# Fitting a minibinder to a Paenibacillus DUF7716 protein

A loop tryptophan marks one edge of the site on this target, a DUF7716 domain-containing protein from Paenibacillus. Nearby lie a strand surface and a run of acidic residues. The binder has 74 residues.

Target sequence: MDKLLKFEEVLLYSNKFSWADSLFLPVSKDWSISSYCAVLNMDDLEDDEELPQFALENNLIYALNMSDVQDMVKNAKEQRPELSVFELFDAFLYYYQNDAFMLFE

Starting binder: MFAEIMFALRNGDFEEAQRLLEELKKRFPGKEEYIEKFQYKLKNLARLASSEEERQEIIDKLGRAFERLEAILQ

Modelled complex:
């Protein structure tokens, strides 16, 4: 069932989502832990479709595959086992912007 | 084989990159899921290029992601 989620929920519970799904965040790109987002599967898209209809209807854009989000969260927790959701968000933004894991040194 | 895949990605030949990635899976039994995750990223990002500038950005992201995959496999 496609539904809007709070981004903090996805960051905190990333392992509850399929690695084969994708994260969609608001087109405005003023993202925060409170942003509404969606975790959607892209396998059923027709060849002429770029985005799932649910994403289009809710003004969301593709951000990352959930496998990337899961890898980012795993890496962050390996560096710091106790991270706040705000620290996870900072690590997410770094990963999204740089295609690399943020270092918490 | 890694160089061949990177070359295909850099030229935007995503079909060839996918073909080579399928062959790569045969060389790394037990690590296929890492390659499959990259293939899924490639599939999803390939849909999103709507301009030459966006296409180059996607190619650059895929190149960096492939370097991380390469490090995991070796």
């Amino acid at each position: 069932m496609d539904k809007l989620l709070k981004f903090e929920e996805v960051l905190l519970y990333s392992n509850k989502f399929s690695w084969a799904d994708s994260l969609f965040l608001p087109v405005s790109k003023d993202w925060s832990i409170s942003s509404y987002c969606a975790v959607l599967n892209m396998d059923d898209l027709e060849d002429d479709e770029e985005l799932p209809q649910f994403a289009l209807e809710n003004n969301l854009i593709y951000a990352l595959n959930m496998s990337d989000v899961q890898d980012m969260v795993k890496n962050a927790k390996e560096q710091r086992p106790e991270l706040s959701v705000f620290e996870l968000f900072d690590a997410f933004l770094y990963y999204y912007q740089n295609d690399a894991f943020m270092l918490f040194e | 084989m890694f160089a061949e895949i990177m070359f295909a990605l850099r030229n935007g030949d995503f079909e060839e990159a996918q073909r080579l990635l399928e062959e790569l899976k045969k060389r790394f039994p037990g690590k296929e899921e890492y390659i499959e995750k990259f293939q899924y990223k490639l599939k999803n990002l390939a849909r999103l290029a709507s301009s030459e500038e966006e296409r180059q950005e996607i190619i650059d992201k895929l190149g960096r992601a492939f370097e991380r995959l390469e490090a995991i496999l070796q």

Nothing here is measured: the structures are predicted, and every effect on binding is a computational judgment of the modelled interface. Each round makes swaps in the binder and is compared with the current lead, initially the starting design.

## The binder's third and fourth helices

What does Lys37Tyr + Lys41Arg + Arg47Tyr do? Predicted binding is reduced, and the binder cannot be placed reliably. In the current lead, Lys37 lies against the target's Trp19 and Ser67, Lys41 pairs with its Asp68, and Arg47 hydrogen-bonds to the backbone of its Glu46 and Glu49. The tyrosines remove positive charge from an acidic site, which may explain the loss.

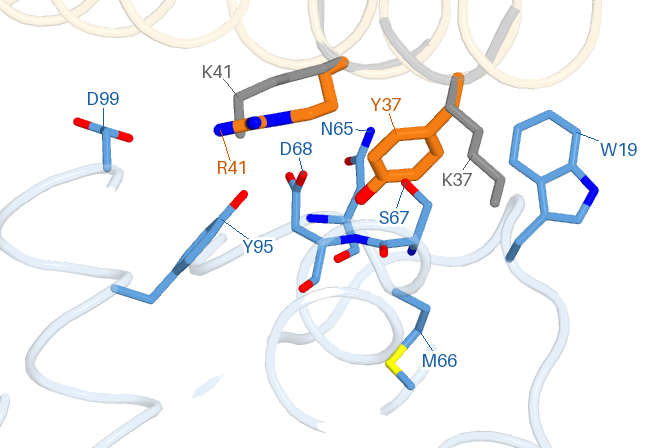
Lys37Tyr and Lys41Arg laid onto the earlier pose near target Trp19, Ser67 and Asp68, with old side chains gray, new ones orange and target residues blue. In every panel, a dashed line is a polar contact in that particular model; only those that persist from model to model count as bonds in the text.

How does Glu36Gly + Lys61Arg fare? It is predicted to be neutral and is not kept. Position 36 has no lasting target contact. Arg61 gives up lysine's links to target Asp99 and Tyr96 for a hydrogen bond to the target's Ala63 backbone. Binder Lys37 leaves Trp19 and pairs with target Asp71, so gains and losses may cancel.

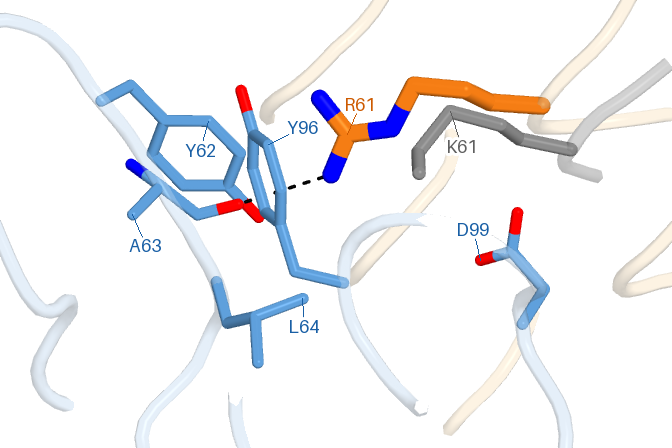
Lys61Arg with target Ala63, Tyr96 and Asp99.

What follows from Asn44His + Leu45Gln + Arg47Leu? The modelled interaction gets weaker, with no dependable pose. Asn44 had hydrogen-bonded to target Ser22 and Asn65, and binder Leu45 had rested on target Tyr62. Histidine is bulkier, glutamine more polar, and leucine cannot make arginine's side-chain hydrogen bonds; any of these could be responsible.

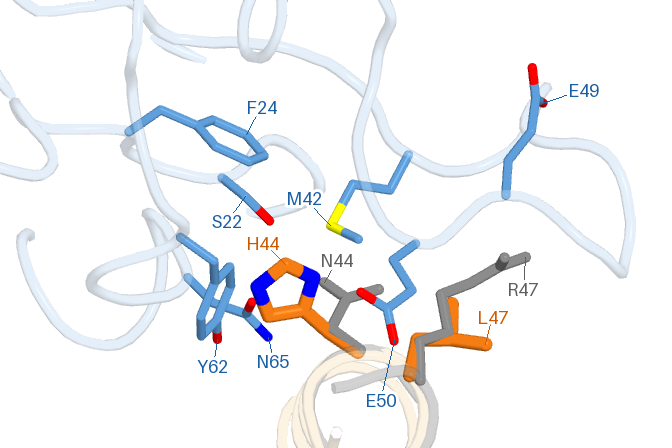
Asn44His and Arg47Leu laid onto the earlier pose near target Ser22, Glu49 and Asn65.

## Around the target's acidic loop

Does Ile35Val + Ser50His change anything? Predicted binding is essentially unchanged, so the current lead stays. Position 35 makes no stable target contact. Where serine only grazed target Glu50, histidine leans on it and forms a hydrogen bond, apparently for little net return.

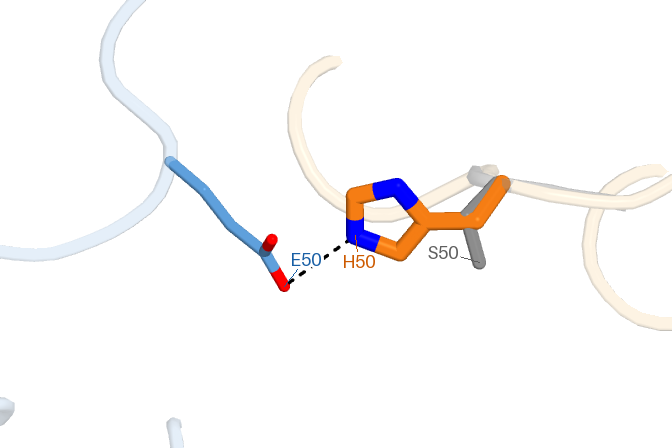
Ser50His beside target Glu50.

What about Leu48Phe + Ser50Lys + Arg55Lys? The set is computed to be favorable and becomes the current lead. Leu48 touched only the target's Tyr62, whereas phenylalanine also reaches its Met42, Glu50 and Leu51, plausibly filling a largely nonpolar patch. Lys50 settles against Glu50, position 55 stays clear, and binder Lys61 loses its hydrogen bond to target Tyr96. The ring is the likeliest contributor, though it is not tested alone.

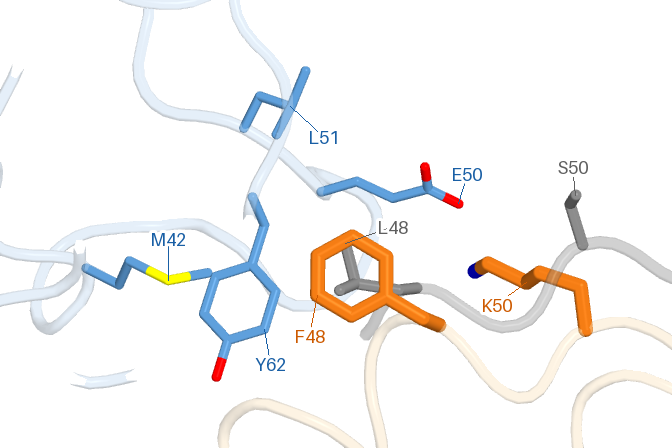
Leu48Phe and Ser50Lys with target Met42, Glu50, Leu51 and Tyr62.

Where does Tyr40Gly + Phe48Leu leave the design? Predicted binding is sharply reduced, and the pose becomes uncertain. Tyr40 had covered target Trp19, Ala20 and Asp43, hydrogen-bonding to the last. Glycine offers no side chain and can loosen a helix, while leucine gives up the ring's reach. The starting design docked with Leu48, so glycine probably shares the blame.

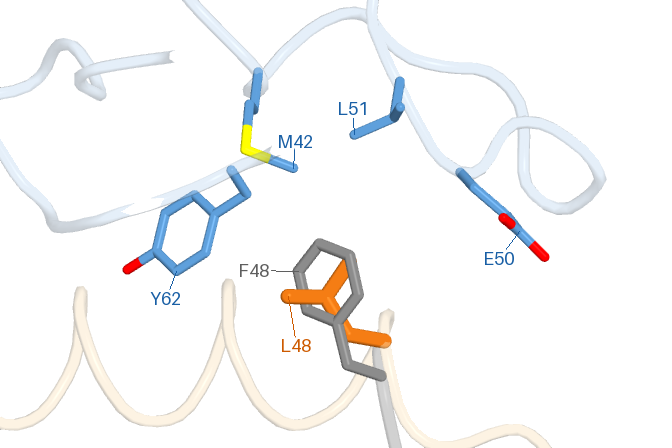
Phe48Leu among target Met42, Glu50, Leu51 and Tyr62.

What comes of Tyr40Ser + Asp60Gly? The modelled interaction gets stronger, and both swaps carry forward. Serine trades tyrosine's contacts for a hydrogen bond to target Asn65, while binder Lys43 loses its salt bridge to target Asp43. Position 60 has no regular partner, but removing its negative charge could help near an acidic target. Either swap may supply the gain.

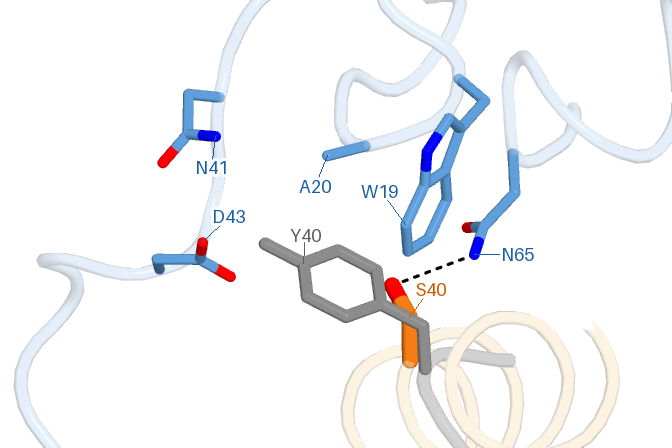
Tyr40Ser with target Trp19, Ala20, Asp43 and Asn65.

How does the binder take Arg47Met + Lys50Asn? The pair is predicted to be severely damaging, and no trustworthy pose emerges. Methionine might still touch the target's Leu45, as arginine did, but cannot replace the hydrogen bonds to the loop backbone. Asparagine is shorter than the lysine that met target Glu50, and both swaps remove positive charge.

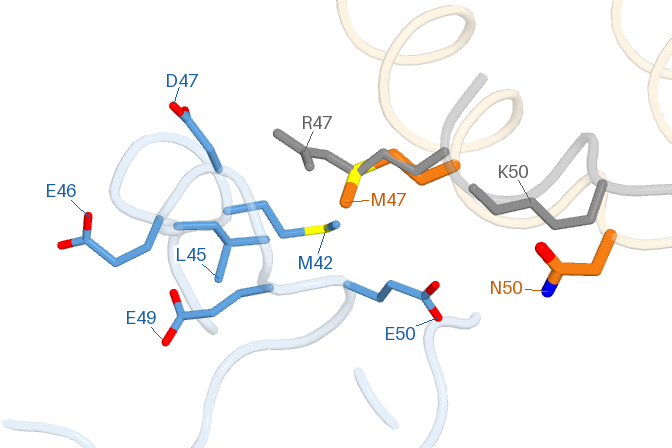
Arg47Met and Lys50Asn near target Leu45, Glu46, Glu49 and Glu50.

## The target's Asp99 and the opposite flank

What is the effect of Lys43Leu + Arg64Asn? It is computed to be highly unfavorable, leaving the placement unresolved. Lys43 only brushed target Asp43, but Arg64 lay against target Asp99 in a salt bridge. Short, neutral asparagine cannot supply that pairing, making it the more obvious suspect.

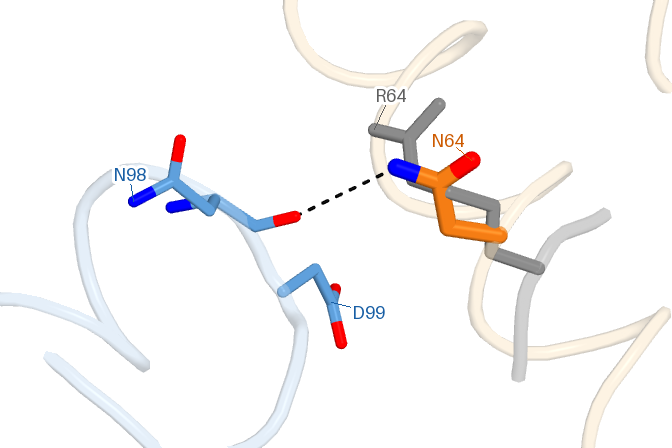
Arg64Asn beside target Asn98 and Asp99.

What happens with Arg47Gln + Phe48Asn + Lys61Arg? The modelled interaction gets much weaker and lacks a reliable pose. Glutamine has neither the reach nor the charge of Arg47, and asparagine is polar where Phe48 met target Met42, Leu51 and Tyr62. Lys61 had paired with target Asp99, but its swap was tolerated earlier, which points toward the other two.

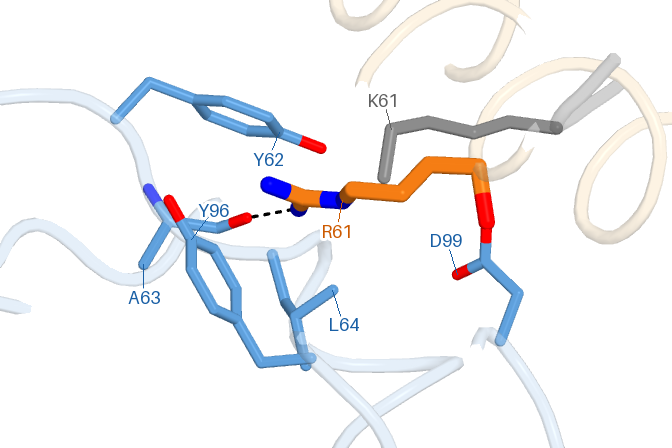
Lys61Arg near target Tyr96 and Asp99.

And with Glu33His + Arg47Thr + Lys61Arg? Predicted binding is greatly reduced, again without a clear placement. Glu33 had rested against target Trp19, and Lys61 against Asp99. Threonine seems too short to reach the loop backbone as Arg47 did, a plausible cause even with Phe48 intact.

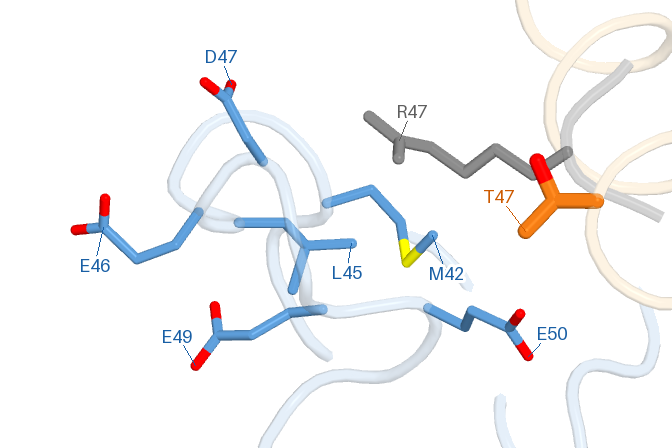
Arg47Thr facing target Leu45, Glu46 and Glu49.

## The binder's periphery and position 40

What does Arg27Gln + Glu57Ile + Glu70Met bring? It is predicted to be beneficial and becomes the current lead. None of these positions holds a target contact before or after, although binder Arg47 gains a hydrogen bond to the target's Met42 backbone. A less negative binder might suit this site, but the contacts do not establish a cause.

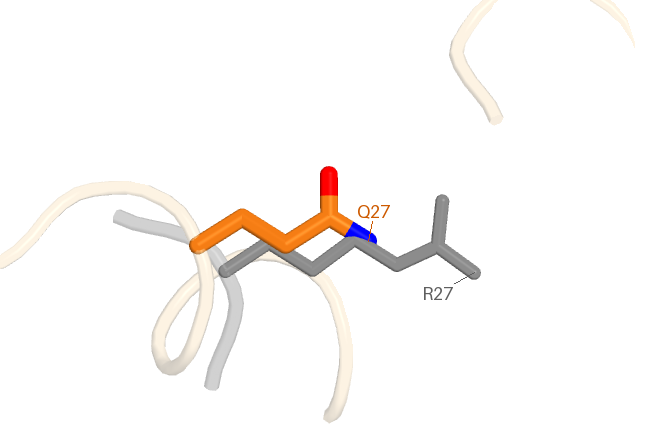
Arg27Gln, with no target residue close enough to draw.

How does Ser40Lys + Ala65Ser compare? It is predicted to be tolerated, with no clear gain, and is left behind. Lysine exchanges the hydrogen bond to target Asn65 for contact with target Ala20 and a salt bridge to Asp43. Binder position 65 stays uninvolved, and Arg47 loses its bond to Met42. The trade appears roughly even.

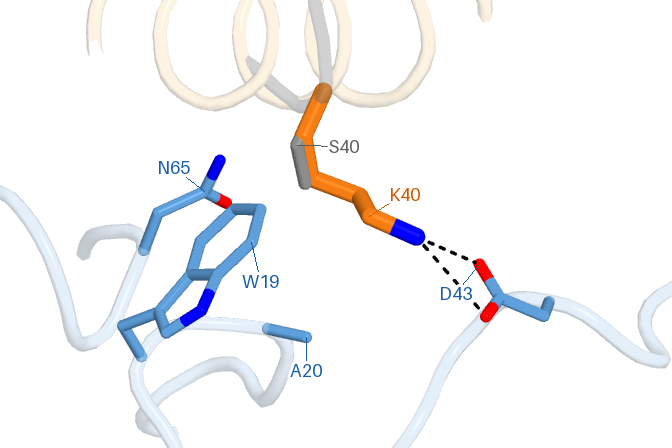
Ser40Lys with target Ala20, Asp43 and Asn65.

What results from Phe2Glu + Lys26Ala + Ser40Glu? The set is predicted to be strongly deleterious. Glu40 touches target Trp19 but drops the Asn65 hydrogen bond and sits near the like-charged Asp43. Binder Asn44 gains contact with target Tyr62, while Arg47 loses its bond to Met42. Repulsion is a reasonable explanation, though positions 2 and 26, which do not engage the target, add net negative charge and could affect the fold.

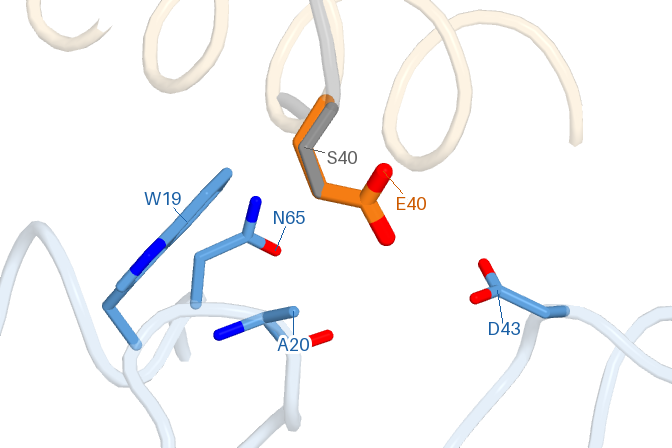
Ser40Glu with target Trp19, Asp43 and Asn65.

## The target's strands and neighboring loops

How does Asn44Tyr + Arg47Leu + Arg68His turn out? The modelled interaction gets far weaker, and the binder's position is undetermined. Tyrosine may crowd the spot where Asn44 bonded to target Ser22 and Asn65. Leucine removes Arg47's hydrogen-bond donors, and histidine may fall short of the target's Tyr95 and Asp99 backbone, which Arg68 reached.

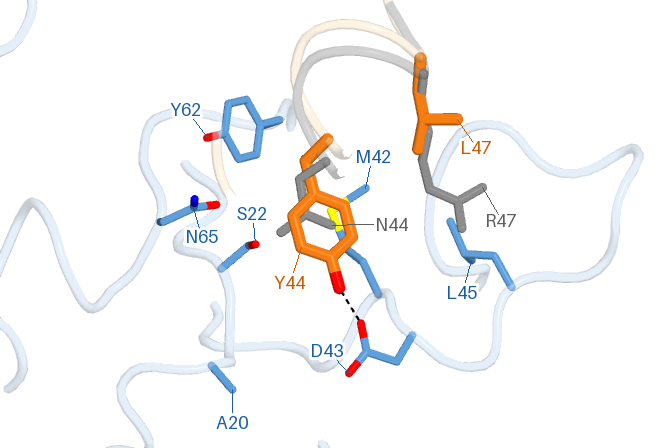
Asn44Tyr and Arg47Leu near target Ser22, Met42, Leu45 and Asn65.

What does Leu45Thr + Arg47His + Lys50Tyr yield? It is computed to be very unfavorable, with no credible pose. Threonine offers target Tyr62 less nonpolar surface, and tyrosine removes the positive charge beside target Glu50. Histidine probably cannot span the backbone of target Met42, Leu45, Glu46 and Glu49 as Arg47 did.

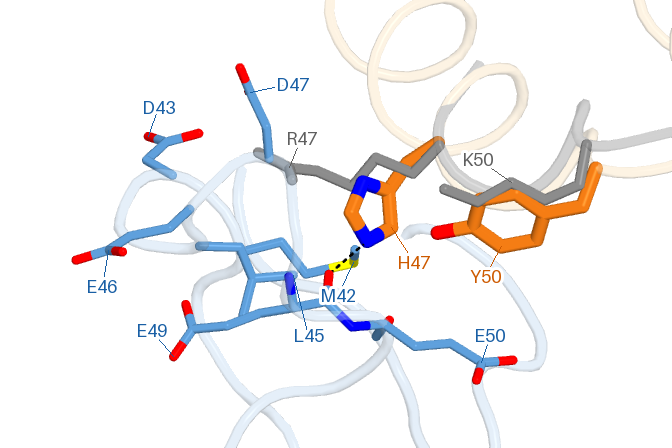
Arg47His and Lys50Tyr near target Met42, Glu46, Glu49 and Glu50.

## The whole interface

The best design carries Arg27Gln + Tyr40Ser + Leu48Phe + Ser50Lys + Arg55Lys + Glu57Ile + Asp60Gly + Glu70Met. Its predicted binding is greatly improved over the start, and its interface is modelled with confidence.

Final binder: MFAEIMFALRNGDFEEAQRLLEELKKQFPGKEEYIEKFQSKLKNLARFAKSEEEKQIIIGKLGRAFERLMAILQ

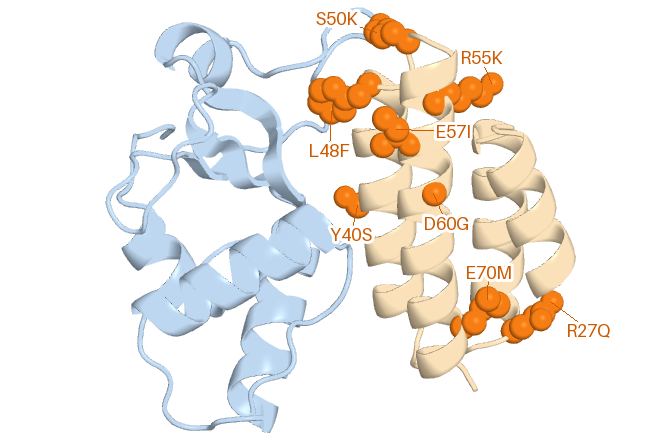
The final complex, target pale blue and binder pale orange, with side chains that differ from the start as orange spheres.

The predictions favor a third helix that offers arginine at 47 to the acidic loop's backbone, an aromatic ring at 48 to target Met42, Leu51 and Tyr62, and leucine at 45 to the same tyrosine. Compact, polar Asn44 suits target Ser22 and Asn65, and position 40 accepts serine or lysine.

Long, positive side chains surround this center. Binder Lys37 lies on target Trp19, and Lys41, Lys43 and Lys50 meet target Asp68, Asp43 and Glu50, respectively. From the fourth helix, Lys61, Arg64 and Arg68 converge on target Asp99.

The predictions argue against replacing Arg47, since every variant without it loses its pose. They also discourage bulk at 44, a smaller residue at 48, glycine or glutamate at 40, and loss of charge at 64. All these swaps come with others, so each warning remains an inference.